Student: The target is Gll1679, a bacterial protein. Here are the sequences.

Target: MSSFVLDCSIAICWCIEDEATPQTDALLERLRDEGAIVPPLWYFELGNVLLQAERRGRLNAAQVSARLGLIAELPISSDEGRAARALHETLLLARGEKLTLYDAAYLELAMRRALPIATKDSALRAAALRVGVDVLPP

Starting binder: SNAVTLFLLKLMMEVFQIKVKRRYPGDTSKELKQYALDHKDEFRDFAMEVLKKHGLTAGDDFYDLLNEVYSEL

Backbone model:
Amino acid sequence: MSSFVLDCSIAICWCIEDEATPQTDALLERLRDEGAIVPPLWYFELGNVLLQAERRGRLNAAQVSARLGLIAELPISSDEGRAARALHETLLLARGEKLTLYDAAYLELAMRRALPIATKDSALRAAALRVGVDVLPP
Amino acid sequence: SNAVTLFLLKLMMEVFQIKVKRRYPGDTSKELKQYALDHKDEFRDFAMEVLKKHGLTAGDDFYDLLNEVYSEL
């Protein structure tokens, strides 16, 4: 079972950004031990960030390939088969909390699974606190 | 660059510890780190395999970067 919902902004700190903190390192250790869950869109968000890093010359294609391969080894599960059933609730949440639909998908998953959410996105962090979802790092 | 390679090696170390935990499911985070420190040849071989698989080569500073990763465990 997964112990938290993983926003792409945290995973980016493990892949592209060398601004890792003790707090994001601890989340990678927690992921190793307990696993995380993501909405299916997470994979496309991560892929897009890596593709943009390649296009800007920050990483070459081999470096992007290596990161994707290593990420595939992490104990991350996808919330498969639930996205269509959750779409109405996700849309209501996006409207009510003034989030993008993508951010609302993470928050809806956290609420439905009763899990904390790991994110660096300030809007998502604030919305999570308003609806009673714990935020990582605190 | 060395910074890009160092960051990749740090991610490889986390994946290495996941693979060790699959073999020894009762190991704590501290025990996984100690395993890596006690089996540096295994991590080195894993890192070289990842580099080869993805068409990357170890640079001249590879062993210095490995030692940097170990020092941060």

Where does the binder sit?

Tutor: On a mostly helical site. It includes the target's nonpolar W14, C15, L28, L70, I71 and L74, its charged E29, R32, D33 and E73, and a stretch from N60 to R67. Everything said here about structure and binding comes from computational prediction, not measurement. Each mutant is compared with the reference, the best design so far.

Student: The binder's V15, in helix 1, lies against the target's L70 and E73. What does V15Y do?

Tutor: Predicted affinity is much lower, and the mutant has no reliable pose. A tyrosine ring is probably too bulky for the space valine fills.

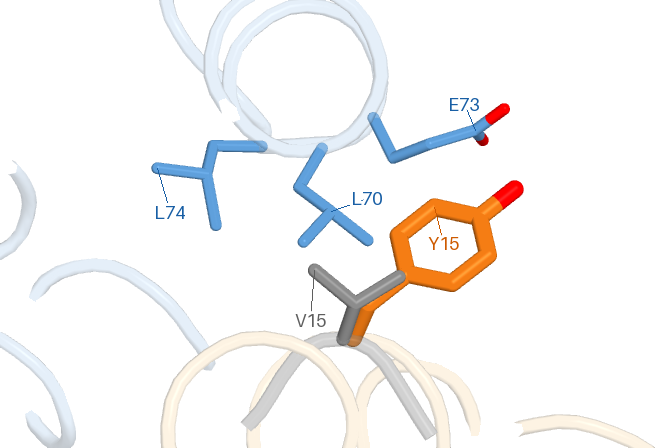
V15Y is overlaid on the reference pose, with the old side chain gray, the new one orange and the target's L70, E73 and L74 blue. Dashes in these pictures mark polar contacts in a single prediction; the text counts only contacts that most of the models share.

Student: The binder's L11, on the same helix, also touches the target's L70. What about L11Q?

Tutor: Again predicted affinity is far lower, with no dependable placement. Glutamine likely puts a polar amide among nonpolar groups that cannot repay the water it sheds.

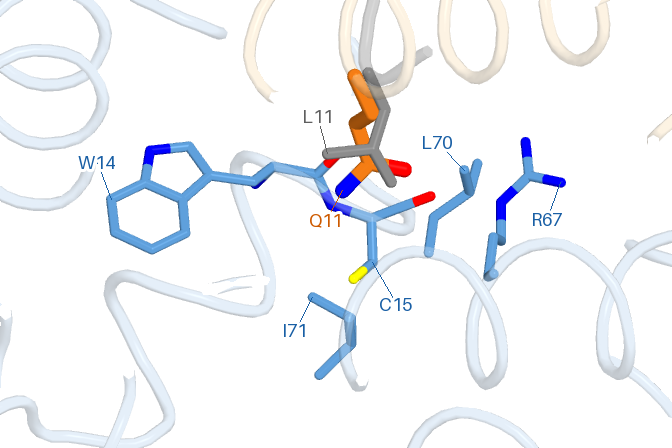
L11Q is overlaid on the reference pose near the target's W14, C15, R67, L70 and I71.

Student: In binder helix 3, F46 only grazes the target's L70. How does F46N fare?

Tutor: It has lower predicted affinity. N46 makes no lasting target contact, and although the binder's V4 now meets the target's Q63, its K19 loses a salt bridge to the target's E73. The ring may help hold the binder's own helices in place.

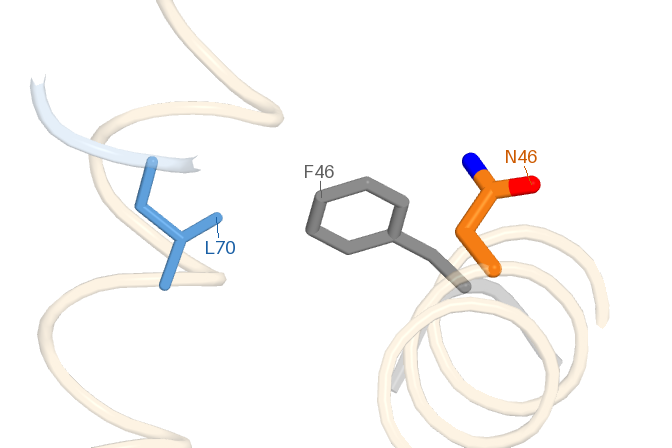
F46N is shown with the target's L70.

Student: The binder's loop residue L56 rests on the target's A62. What happens with L56Y?

Tutor: Predicted affinity is lower. Tyrosine lies against the target's Q63 instead, and the binder's L8 loses contact with the target's R67. Leucine seems to fit this edge better than a long ring does.

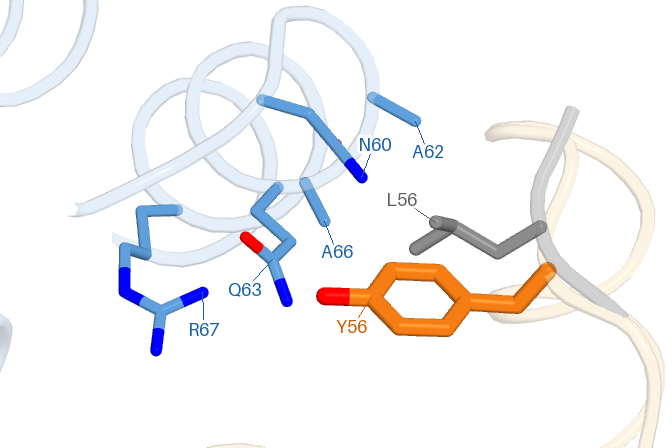
L56Y is shown near the target's N60, A62, Q63, A66 and R67.

Student: Back in helix 1, the binder's K19 forms that salt bridge with the target's E73. And K19L?

Tutor: This swap leaves predicted affinity much lower and the pose uncertain. Leucine cannot pair with a carboxylate, and a greasy branch may sit poorly beside one.

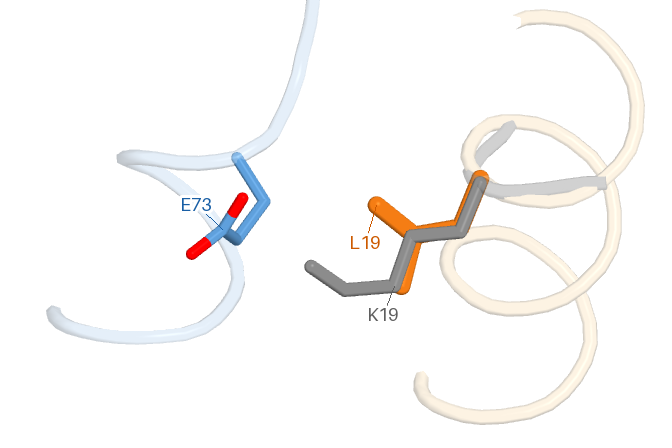
K19L is overlaid on the reference pose beside the target's E73.

Student: What if the same lysine is swapped as K19E?

Tutor: Predicted affinity is far lower here too, and no convincing pose emerges. Attraction to the target's E73 presumably turns into repulsion.

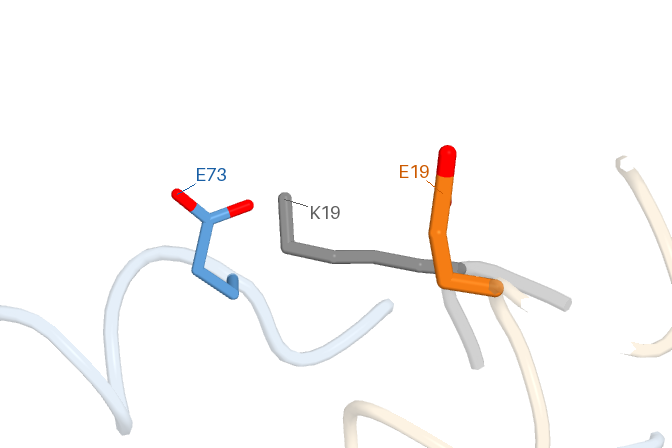
K19E is overlaid on the reference pose next to the target's E73.

Student: Suppose K19S and L56Y come together, replacing the binder's partners for the target's E73 and A62.

Tutor: The pair gives lower predicted affinity. S19 has no persistent target contact, and Y56 again meets the target's Q63. L56Y alone is already unfavorable, so serine's share is unclear. A pose survives without the salt bridge, which suggests that leucine and glutamate at 19 do harm beyond removing it.

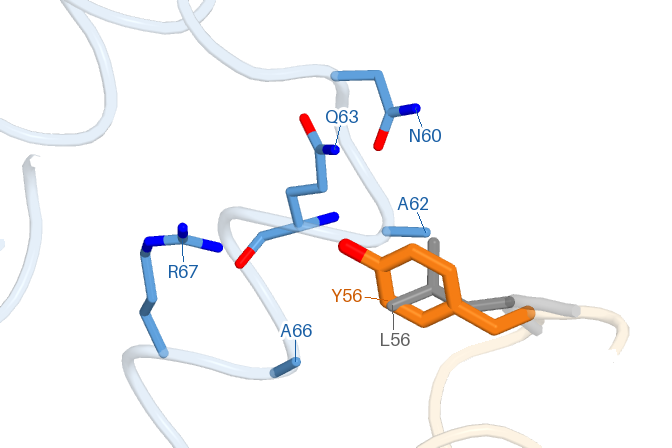
L56Y, from the double mutant, is shown with the target's N60, A62, Q63, A66 and R67.

Student: The reference is still the starting binder, with L11 on the target's L70. What does L11F give?

Tutor: Predicted affinity is higher, and this mutant becomes the reference. F11 keeps the target's L70 and reaches its C15, I71 and L74, while the binder's K21 now lies against the target's D33. The ring appears to fill a nonpolar hollow that leucine only partly occupies and glutamine does not suit.

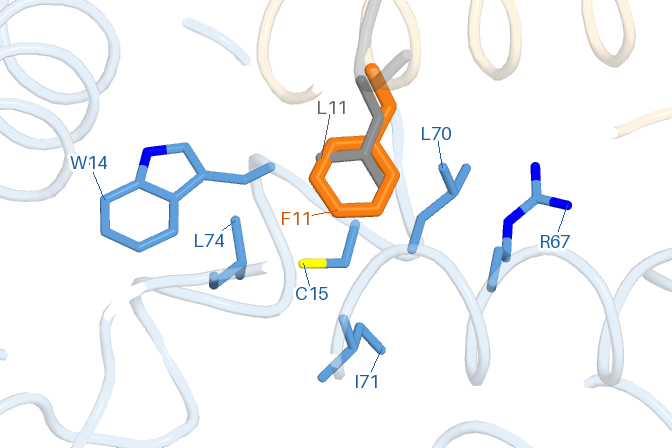
L11F is shown among the target's W14, C15, R67, L70, I71 and L74.

Student: Now F11M with Q17E. The binder's F11 sits in that hollow, and its Q17 touches and hydrogen-bonds to the target's R32.

Tutor: Together they make predicted affinity much lower. M11 contacts the target's W14, C15, L70 and I71 but not L74, and E17 forms a salt bridge with R32. Nearby contacts shift too: the binder's K10 pairs with the target's D25, while its L32 leaves the target's R32. Flexible methionine may fill the hollow less well, but neither swap can be blamed alone. Extra salt bridges evidently guarantee nothing.

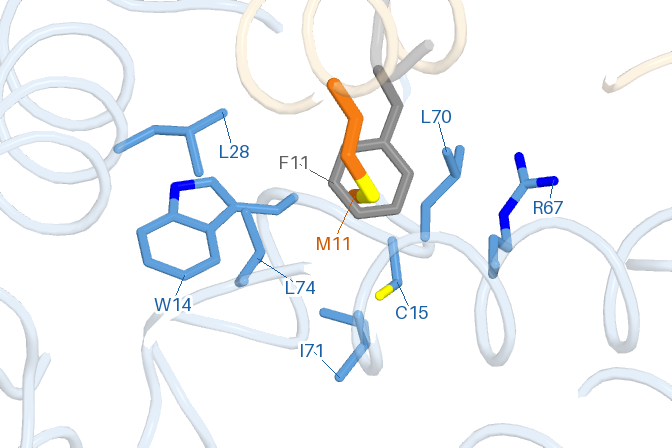
F11M is shown with the target's W14, C15, L28, R67, L70, I71 and L74.

Student: The binder's E14, in helix 1, touches the target's L28 and forms a salt bridge with its R32. D38, in binder helix 2, has no regular target contact. What about E14M with D38E?

Tutor: Predicted affinity is far higher, so both swaps enter the reference. M14 lies across the target's L28, E29 and R32, while E38 stays off the interface. Methionine may cover the leucine and the nonpolar stems of the charged residues, without placing a negative charge near E29. That would outweigh the salt bridges lost there and between the binder's K21 and the target's D33, along with looser contact at the binder's L8. Still, glutamate favors a helix more than aspartate does, so D38E could contribute, and the credit cannot be divided.

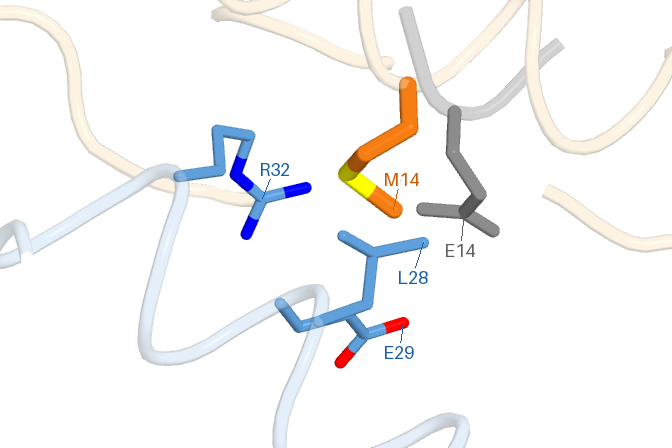
E14M is shown against the target's L28, E29 and R32.

Student: The binder's G55, in a loop, just brushes the target's A62. What does G55A do?

Tutor: It gives higher predicted affinity and is carried forward. A55 still only brushes A62, but the binder's N2 gains a hydrogen bond to the target's N60. Alanine may stiffen the loop, since its own contacts do not explain the gain.

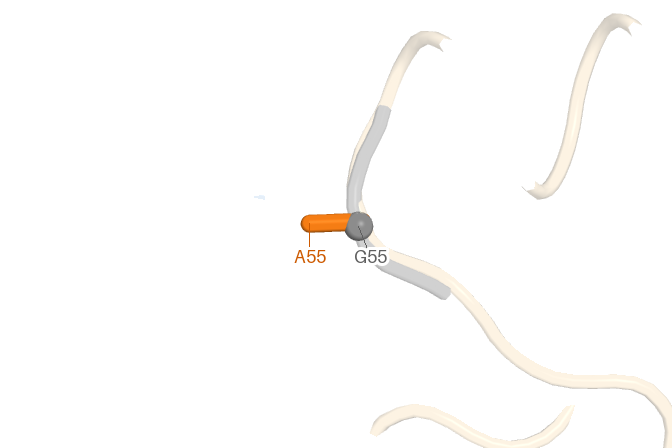
G55A is shown with no target residue near enough to draw.

Student: With A55 beside it, the binder's L56 still rests on the target's A62. How does L56Y fare in this reference?

Tutor: Predicted affinity is much lower, and this time no trustworthy pose is found. Perhaps the loop now has less freedom to accommodate the ring, though several swaps separate this reference from the start.

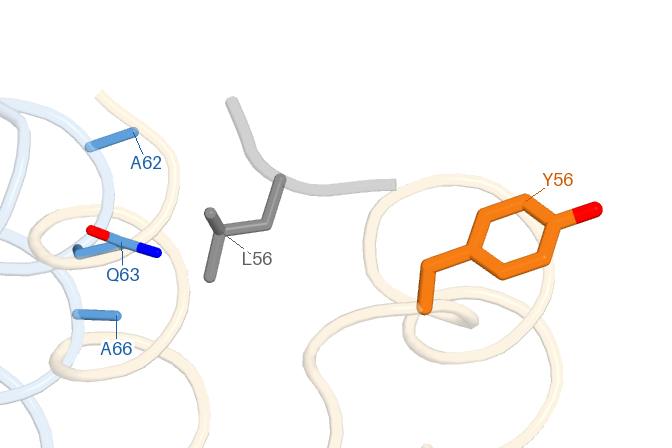
L56Y is overlaid on the reference pose near the target's A62, Q63 and A66.

Student: In helix 1, the binder's L8 now only skims the target's A66, R67 and L70. And L8I?

Tutor: Predicted affinity is about the same, so leucine stays. I8 settles against the target's R67 and L70, and the binder's L56 adds the target's Q63 and A66, while its F7 loses the target's A20. These small rearrangements may simply balance out.

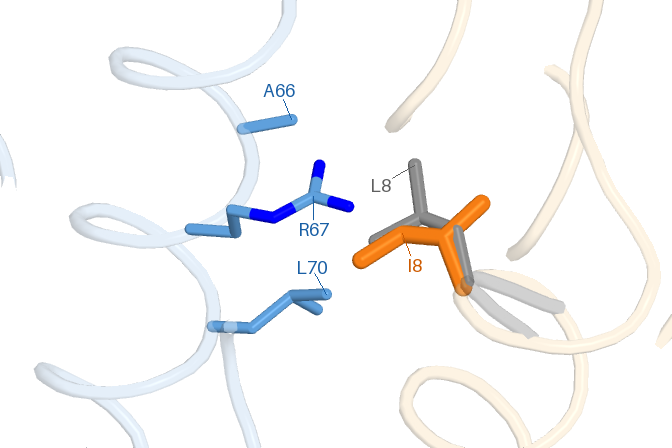
L8I is shown beside the target's A66, R67 and L70.

Student: The binder's S29, in helix 2, hydrogen-bonds to the target's R32. What follows from S29A?

Tutor: There is little change in predicted affinity, and the reference stands. A29 merely grazes the target's R32 and D33. The binder's Q17 now leans on R32, and its K33 loses a salt bridge to the target's E29. The serine's bond is probably worth little, since water can substitute for it.

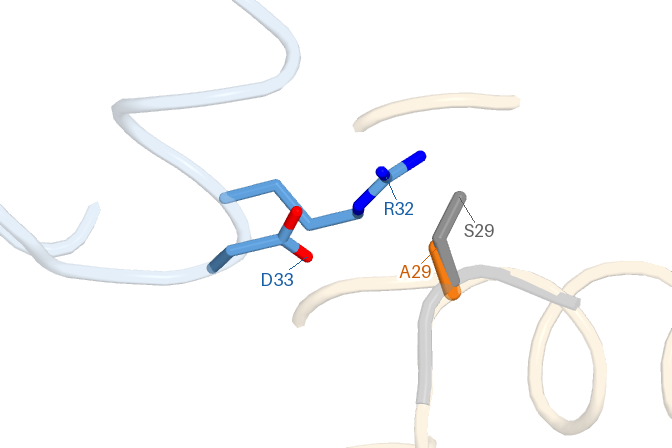
S29A is shown near the target's R32 and D33.

Student: The binder's R22, in helix 1, makes both a salt bridge with the target's E73 and a hydrogen bond to its backbone. What about R22A?

Tutor: Predicted affinity is essentially unchanged, and the swap is not kept. A22 has no lasting contact with the target. Arginine's bonds may barely repay the cost of immobilizing a long side chain, and the binder's K19 remains to pair with E73.

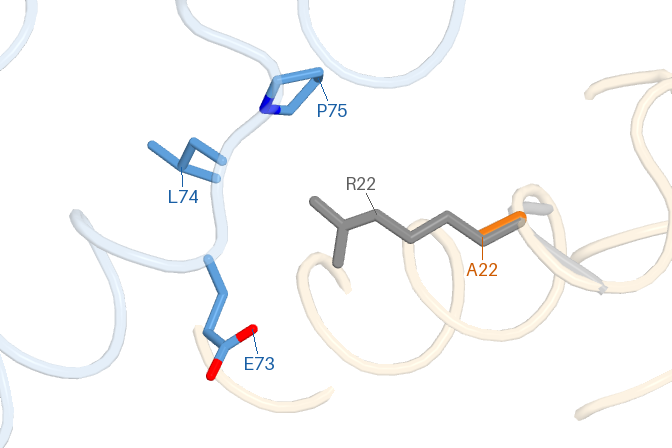
R22A is shown with the target's E73, L74 and P75.

Student: A3, in the binder's opening loop, has no stable target contact. What does A3S do?

Tutor: It leaves predicted affinity much as it was, so the reference holds. Serine makes no steady contact either, and a small swap off the interface probably has little to act on.

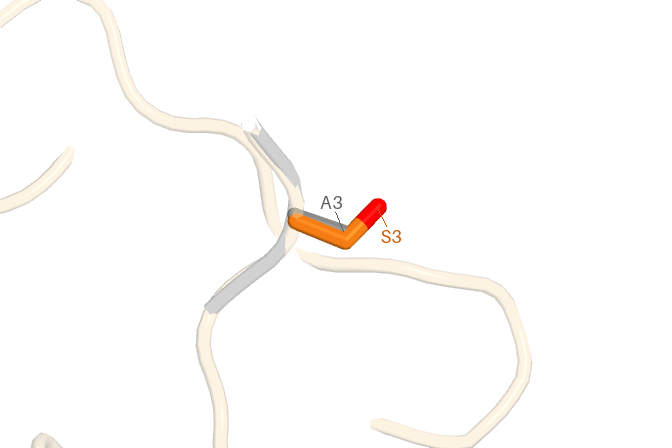
A3S is shown with no target residue within drawing range.

Student: In helix 2, the binder's L32 lies against the target's R32. How about L32Y?

Tutor: Predicted affinity is lower. Y32 still touches the arginine, but the binder's S29 loses its hydrogen bond to it, and the binder's K33 loses its salt bridge to the target's E29. Since S29A gives up those same bonds at little cost, crowding by the ring is a likelier cause.

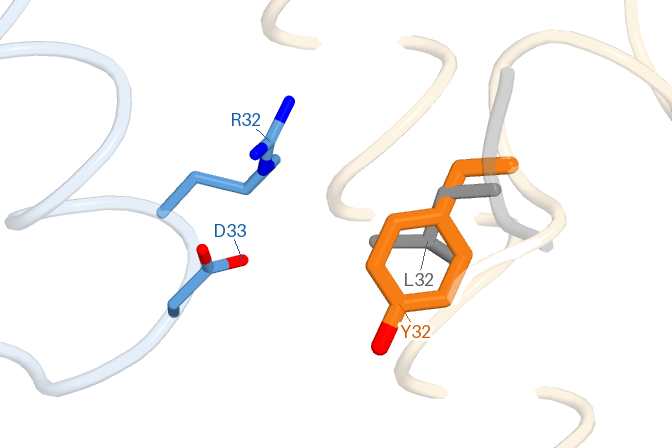
L32Y is shown beside the target's R32 and D33.

Student: And L56K, replacing the binder's leucine that rests on the target's A62?

Tutor: That mutant has far lower predicted affinity. K56 makes no sustained target contact. The binder's H54 loses its hydrogen bonds to the target's S65, and its N2 loses the bond to N60, though its K21 gains one to the backbone of the target's D33. As with tyrosine, losing leucine's compact nonpolar fit seems to unsettle this end of the interface.

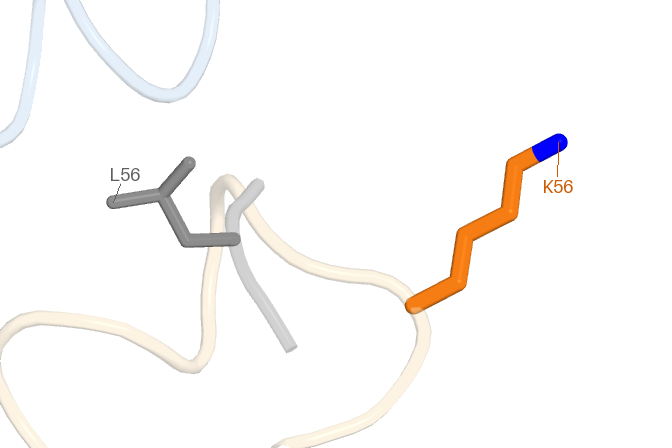
L56K is shown with the old binder overlaid on the new pose and no target residue close enough to draw.

Student: Which design is best overall?

Tutor: The one carrying L11F, E14M, D38E and G55A. Its predicted affinity is far higher than the starting binder's, and its interface is modelled with confidence.

Final binder: SNAVTLFLLKFMMMVFQIKVKRRYPGDTSKELKQYALEHKDEFRDFAMEVLKKHALTAGDDFYDLLNEVYSEL

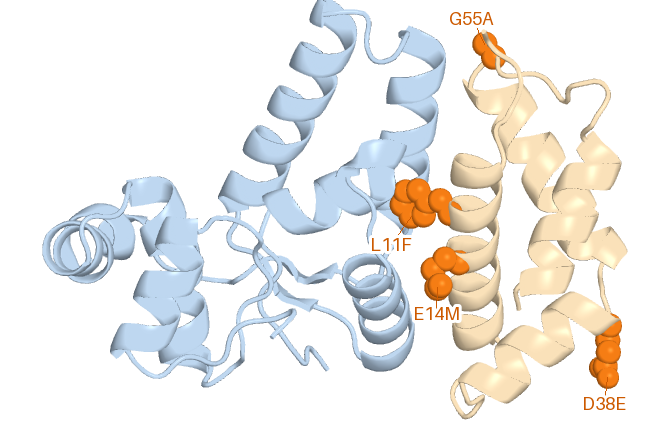
The final complex is shown with the target pale blue, the binder pale orange and the side chains that differ from the start as orange spheres.

Student: So what does this target want from a binder?

Tutor: The predictions favor a largely nonpolar face on binder helix 1. Position 11 does best with phenylalanine, which ends up among the target's W14, L28, L70, I71 and L74, and position 15 with compact valine against L70 and E73. Methionine at 14 is favored across the target's L28, E29 and R32, at least alongside D38E. The binder's F7, M12 and I18 extend this face, though no swap tests them.

Around it, the predictions favor lysine at 19 facing the target's E73, leucine at 32 and 56, phenylalanine at 46 and alanine at 55. Positions 3, 8, 22 and 29 tolerate the swaps tried. They disfavor tyrosine at 15, 32 or 56, glutamine at 11, asparagine at 46, leucine or glutamate at 19, and lysine at 56. Overall, well-fitted nonpolar side chains appear to matter more for predicted affinity than additional polar bonds.